# Minibinder variants against the exodeoxyribonuclease 7 small subunit

A lone tryptophan stands out among the leucines and charged side chains of this mostly helical site on the exodeoxyribonuclease 7 small subunit of Mycobacterium avium. Facing it is a two-helix minibinder of 64 residues.

Target sequence: MANNKKDEQAAAATPISRLGYEACRDELIEVVRQLEQGGLDLDASLNLWERGEQLAKRCEEHLAGARKRIEDALAAGEADDD

Starting binder: SEMGRLFPAMMGATRRYRIAIIEIDRAFKSGDPEAFDRALATFRQARRDLTSIIHQVVEVRARS

A model of the two together, with the target as the first chain:
């Protein structure tokens, strides 16, 4: 249950759904760095990997939006050429 | 050892993951959708490679 985070209330973490691309990218890099260090037990490694997967999916959502804008701009130019 | 082989592979996958993210930024700024699609494909491949290594690490540690 996510209620654990509210009970601890030591720091309100920004939900991944609210992270911008750069924040997602930076946090993903940090997750990957922690996995690289090693020395984590099985549960910690799985938790980090799952968090990295959520961050990567959010990054792809941002990138799909950016891709759409490039496509729309080129579609306008493509109509001129073809 | 298994972990002795997996650690360099994980470092390699980690480095490629960072490079792929930087390449996406570059491809987006270029405005070229083919470059963007190729950079995104590279990012997805690096992510898949890391997932494979993670599964192997989990398997090795579960045997301990």
């Amino acid at each position: 249950m996510a209620n654990n985070k509210k009970d601890e209330q030591a720091a309100a973490a920004t939900p991944i759904s609210r992270l911008g691309y750069e924040a997602c990218r930076d946090e993903l890099i940090e997750v990957v760095r922690q996995l690289e260090q090693g020395g984590l037990d099985l549960d910690a490694s799985l938790n980090l990997w799952e968090r990295g997967e959520q961050l990567a999916k959010r990054c792809e959502e941002h990138l799909a939006g950016a891709r759409k804008r490039i496509e729309d701009a080129l579609a306008a130019g493509e109509a001129d050429d073809d | 050892s298994e972990m002795g082989r997996l650690f360099p592979a994980m470092m390699g996958a980690t480095r490629r993951y960072r490079i792929a993210i930087i390449e996406i930024d570059r491809a987006f700024k270029s405005g070229d959708p083919e470059a963007f699609d190729r950079a995104l494909a590279t990012f997805r491949q690096a992510r898949r490679d890391l997932t494979s290594i993670i599964h192997q690490v989990v398997e090795v540690r579960a045997r301990s």

Every structure and binding outcome here is computed, not measured. Each mutant is made from, and compared with, the best design so far, called the parent sequence.

## F36->V/R44->Y

Q: Is the F36->V/R44->Y mutant predicted to bind less well than the parent sequence?

A: Yes, less well. In the parent's second helix, F36 rests against target L63, R67 and I70, while R44 forms a salt bridge with target E60. Valine has less reach and tyrosine lacks the charge, so either could be responsible. The mutant cannot be placed reliably on the target.

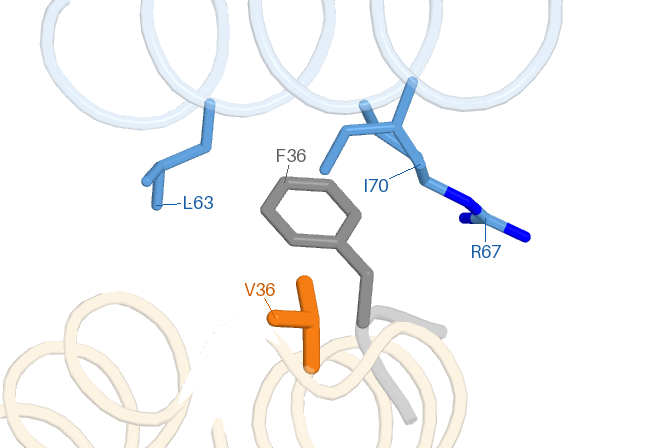
F36->V near target L63, R67 and I70, with the old side chain gray, the new one orange and target residues blue. Here and below, any dashes link polar atoms that lie close in one sampled model; the description keeps to bonds found in a majority of the models.

## M10->N/R47->H

Q: Does the M10->N/R47->H mutant lose predicted affinity?

A: Yes, predicted affinity is lost. Binder M10, in the first helix, touches target L35 and E36. Binder R47, in the second, bridges target E53 and E60 and touches A56. Asparagine is more polar than methionine, and histidine is short and mostly neutral. Both could hurt, but the new contacts are uncertain.

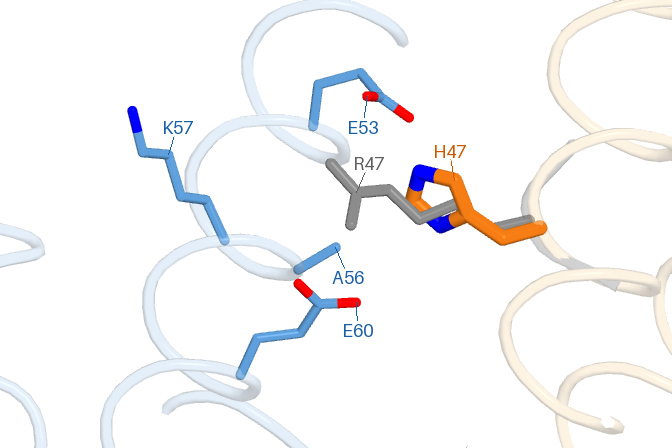
R47->H, laid onto the parent's pose, with target E53, A56, K57 and E60.

## R18->Y

Q: What is the predicted binding consequence of R18->Y?

A: Reduced binding. R18, in the binder's first helix, lies against target I29. A rigid, neutral ring may fit here less well than a flexible, charged chain, though there is no dependable model of the mutant complex to confirm this.

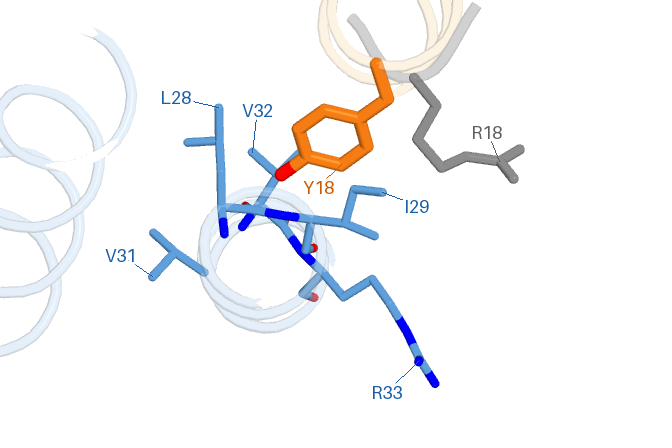
R18->Y, laid onto the parent's pose, near target I29, V32 and R33.

## D25->V/L40->K

Q: Is the D25->V/L40->K mutant expected to bind less well than the parent sequence?

A: Yes, far less well. D25, in the binder's first helix, hydrogen-bonds to target Y21 and pairs with target R25. Binder L40, in the second helix, only grazes target L63. Valine can make neither polar interaction, and lysine may bring charge near a nonpolar patch. How the mutant would sit is unclear.

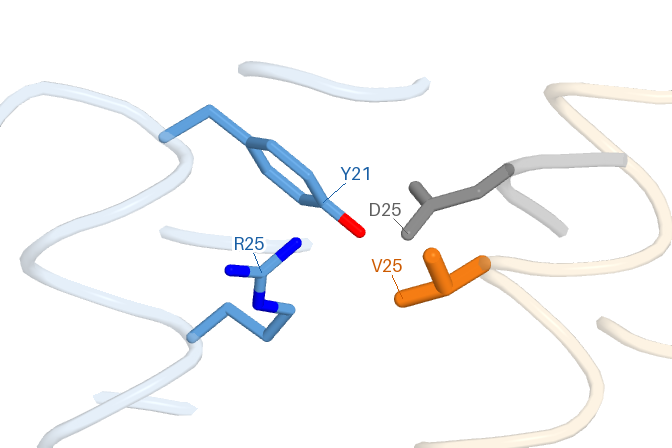
D25->V from the double mutant, with target Y21 and R25.

## D25->V

Q: Does D25->V alone cost predicted affinity?

A: Yes, it does. No reliable arrangement emerges, but losing the carboxylate that engages target Y21 and R25 is a likely cause. The drop is smaller than in the double mutant, suggesting that L40->K adds harm there.

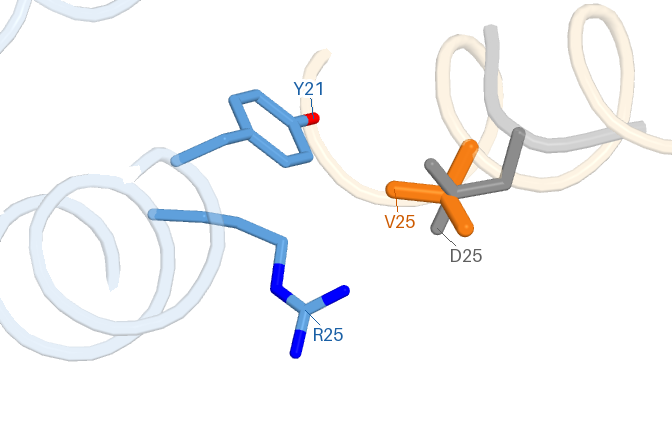
D25->V alone, with target Y21 and R25.

## L50->W

Q: How does L50->W affect modelled binding?

A: It is essentially unaltered. L50, in the binder's second helix, scarcely reaches target V32, whereas tryptophan meets target V31, L35, W49 and G52. Other contacts shift too: binder M10 gains target W49, but binder D25 loses its hydrogen bond to target Y21 and binder F28 leaves target I70. Gains and losses may cancel, and leucine stays.

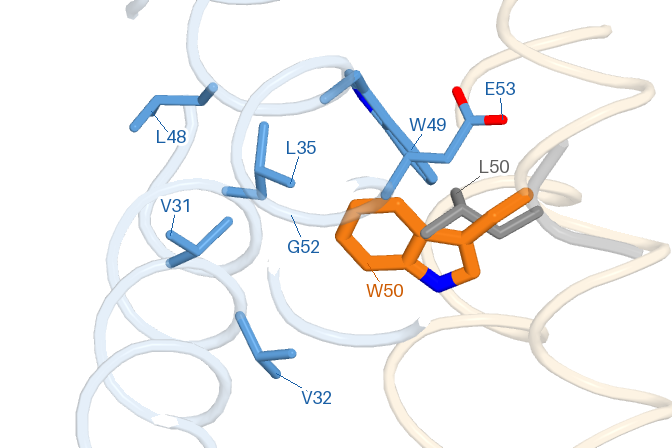
L50->W, with the old binder laid onto the new pose, near target V31, L35, W49 and G52.

## I21->D

Q: Is the I21->D mutant predicted to bind less well than the parent sequence?

A: Yes, less well. I21, in the binder's first helix, nestles against target R25, L28 and I29. The mutant's placement is unresolved, but burying a carboxylate beside leucine and isoleucine is probably costly, even with an arginine nearby.

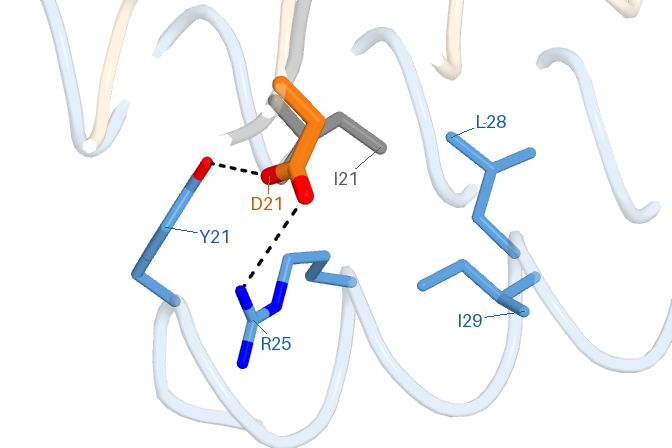
I21->D with target Y21, R25, L28 and I29.

## I54->M

Q: Does the I54->M mutant lose predicted affinity?

A: No, it gains a great deal. In the binder's second helix, I54 contacts target L35 and W49. Methionine keeps the tryptophan and trades L35 for target S45. Its flexible, unbranched chain and polarizable sulfur may settle better against the indole ring. Elsewhere, binder F36 gains target A66 and binder M11 loses target E36. This mutant becomes the parent sequence.

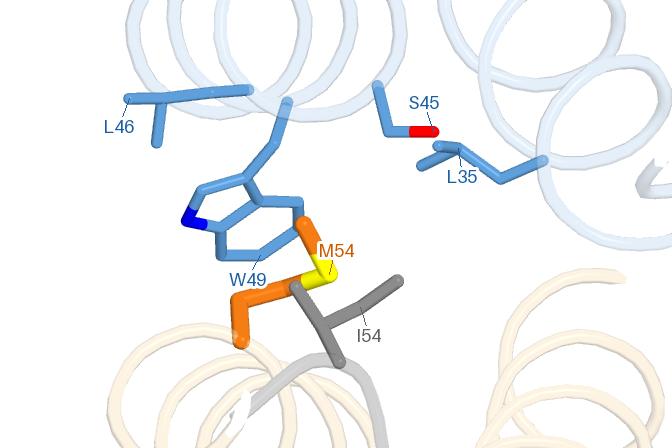
I54->M with target L35, S45, L46 and W49.

## T14->Y

Q: What does T14->Y do to predicted binding?

A: It greatly reduces it. T14, in the binder's first helix, fits against target V32, L35 and E36, and tyrosine retains only L35. The ring is probably too bulky for this close approach between helices. New contacts from binder L40 to target L63 and binder R47 to target K57 do not compensate.

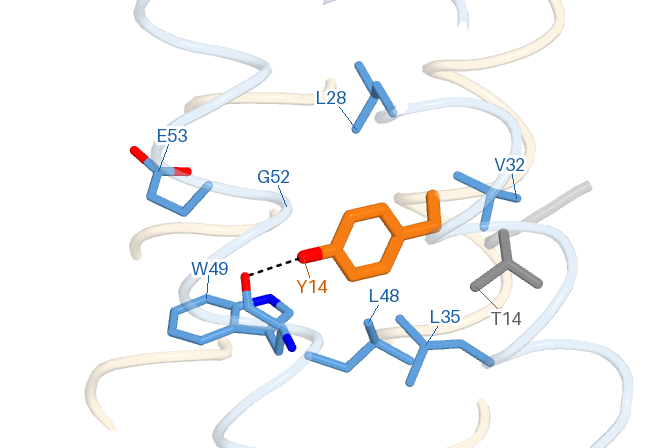
T14->Y near target L28, V32, L35 and W49.

## R18->A/D32->K

Q: Is the R18->A/D32->K mutant expected to bind less well than the parent sequence?

A: Yes, far less well. In this parent, R18 touches target I29 and forms a salt bridge with target E36, whereas alanine touches only target V32. In the binder's loop, D32 brushes target I70, and lysine finds no lasting partner. Binder R15 picks up a bridge to target E36, but binder F36 and D37 lose packing around target A66, R67 and I70. Neither change can be blamed alone.

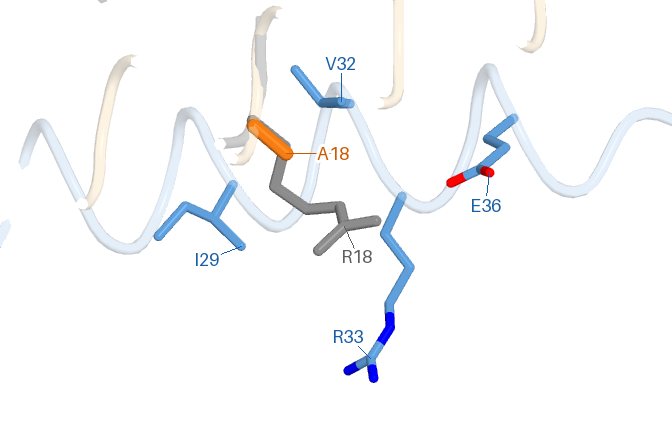
R18->A with target I29, V32, R33 and E36.

## I24->L

Q: Does the I24->L mutant lose computed affinity?

A: No, it gains. At this position in the binder's first helix, both isomers contact target L63. Nearby, binder F28 gains target Y21 and L63 while leaving I70, though binder R18 and F36 each give up some packing. Moving the branch point away from the backbone may let the neighbouring ring sit more snugly. The change is carried forward.

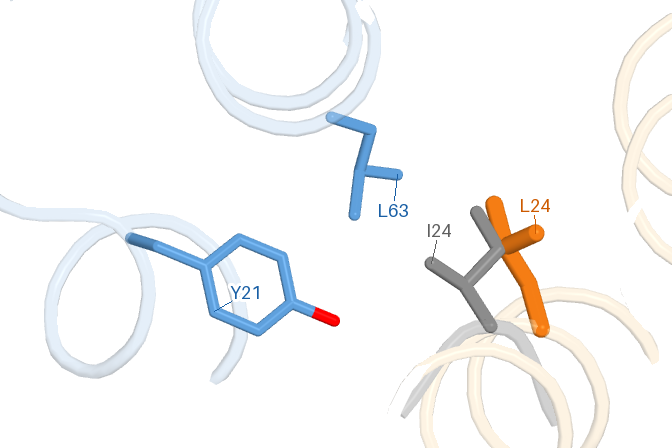
I24->L with target Y21 and L63.

## M11->Q/V57->M

Q: What is the predicted binding consequence of M11->Q/V57->M?

A: Enhanced binding. In this parent's first helix, M11 again touches target E36, and glutamine instead hydrogen-bonds to that residue's backbone. In the second helix, both V57 and its methionine replacement lie against target L42. Binder T14 also regains target V32. The hydrogen bond or the longer nonpolar chain could be helping, and both changes join the parent sequence.

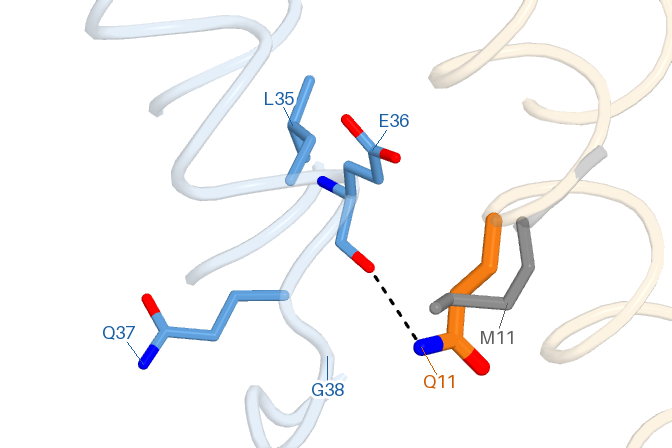
M11->Q with target L35, E36, Q37 and G38.

## K29->R

Q: Is the K29->R mutant predicted to bind less well than the parent sequence?

A: No, about as well. Either side chain, in the binder's first helix, puts positive charge near target R25, so any repulsion probably persists. Binder D25 is no longer close to the like-charged target E22, without evident benefit. Lysine stays.

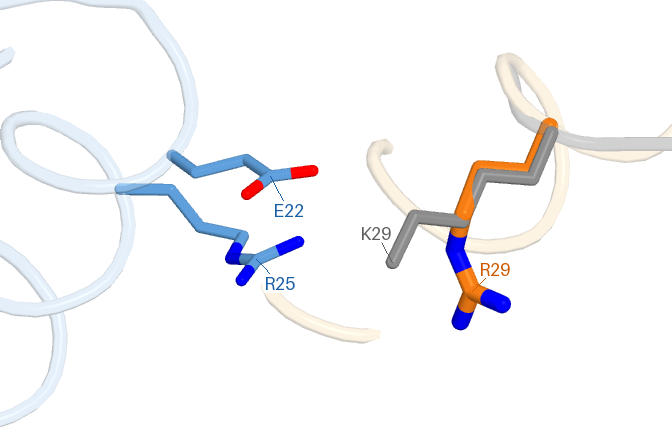
K29->R with target E22 and R25.

## M54->R

Q: Does the M54->R mutant lose predicted affinity?

A: Yes, predicted affinity falls. Binder M54 sits against target S45, L46 and W49. Arginine keeps the latter two contacts and hydrogen-bonds to the serine. That bond probably fails to repay the cost of drawing a charge out of water into a largely nonpolar patch.

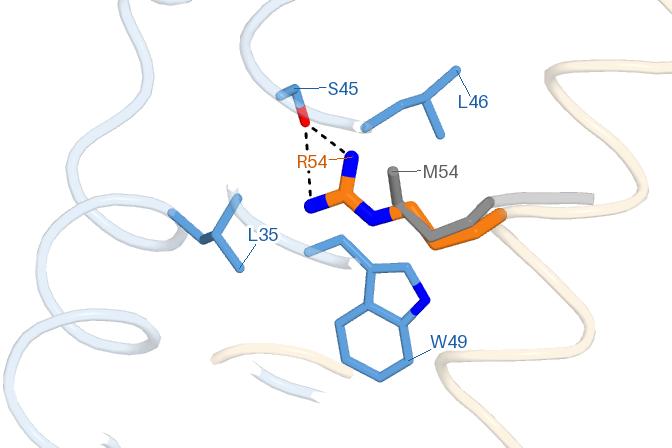
M54->R with target L35, S45, L46 and W49.

## R18->K

Q: How does R18->K affect modelled binding?

A: It is about the same. Binder R18 pairs with target E36 while lying near the positive target R33. Lysine preserves the salt bridge and touches target V32. Alongside the tyrosine and alanine mutants, this suggests that a long, positive side chain suits the position. The parent keeps arginine.

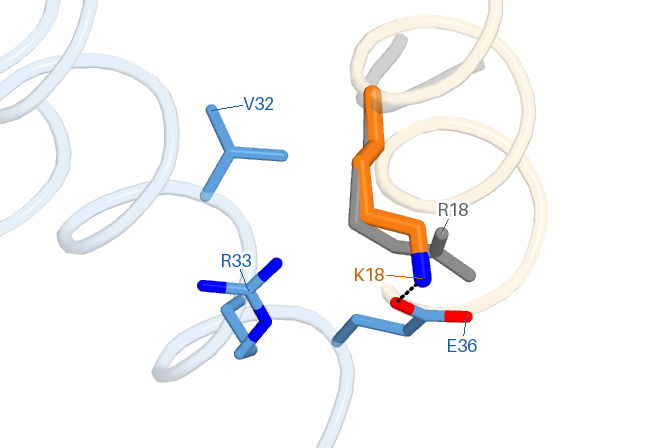
R18->K with target V32, R33 and E36.

## Q11->V

Q: Does the Q11->V mutant lose predicted affinity?

A: No, it is roughly preserved. Valine gives up the hydrogen bond to the backbone of target E36 and only skims target L35, E36 and G38. Binder M10 gains target L35, while binder T14 loses target V32. The hydrogen bond therefore seems dispensable, hinting that V57->M drives the earlier gain, although that change is never tested alone. Glutamine stays.

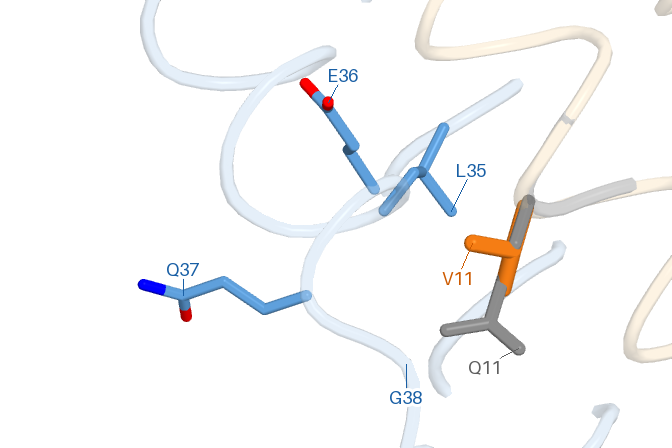
Q11->V with target L35, E36, Q37 and G38.

## What this target wants from a binder

The best design overall carries M11->Q/I24->L/I54->M/V57->M. It has a confidently modelled interface and is predicted to bind far better than the start.

Final binder: SEMGRLFPAMQGATRRYRIAIIELDRAFKSGDPEAFDRALATFRQARRDLTSIMHQMVEVRARS

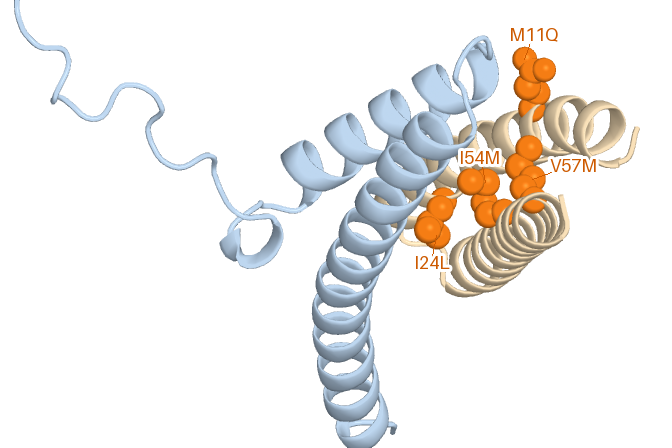
The final complex, with the target pale blue, the binder pale orange and side chains that differ from the start as orange spheres.

The predictions favor flexible, nonpolar side chains around target W49, L46 and L42: methionine at binder position 54 most clearly, and perhaps at 57. Along the binder's first helix, they favor a compact residue at 14, a hydrophobic one at 21, and leucine at 24 against target L63.

They also favor matched charges, with aspartate at binder position 25 facing target Y21 and R25, and arginine or lysine at binder position 18 facing target E36. Binder R44 and R47, at the acidic patch of target E53 and E60, look worth keeping, as does binder F36, though that evidence comes from paired changes.

Binder positions 11, 29 and 50 tolerate the alternatives tried. The predictions argue against tyrosine at 14 or 18, aspartate at 21, arginine at 54 and removing the carboxylate at 25.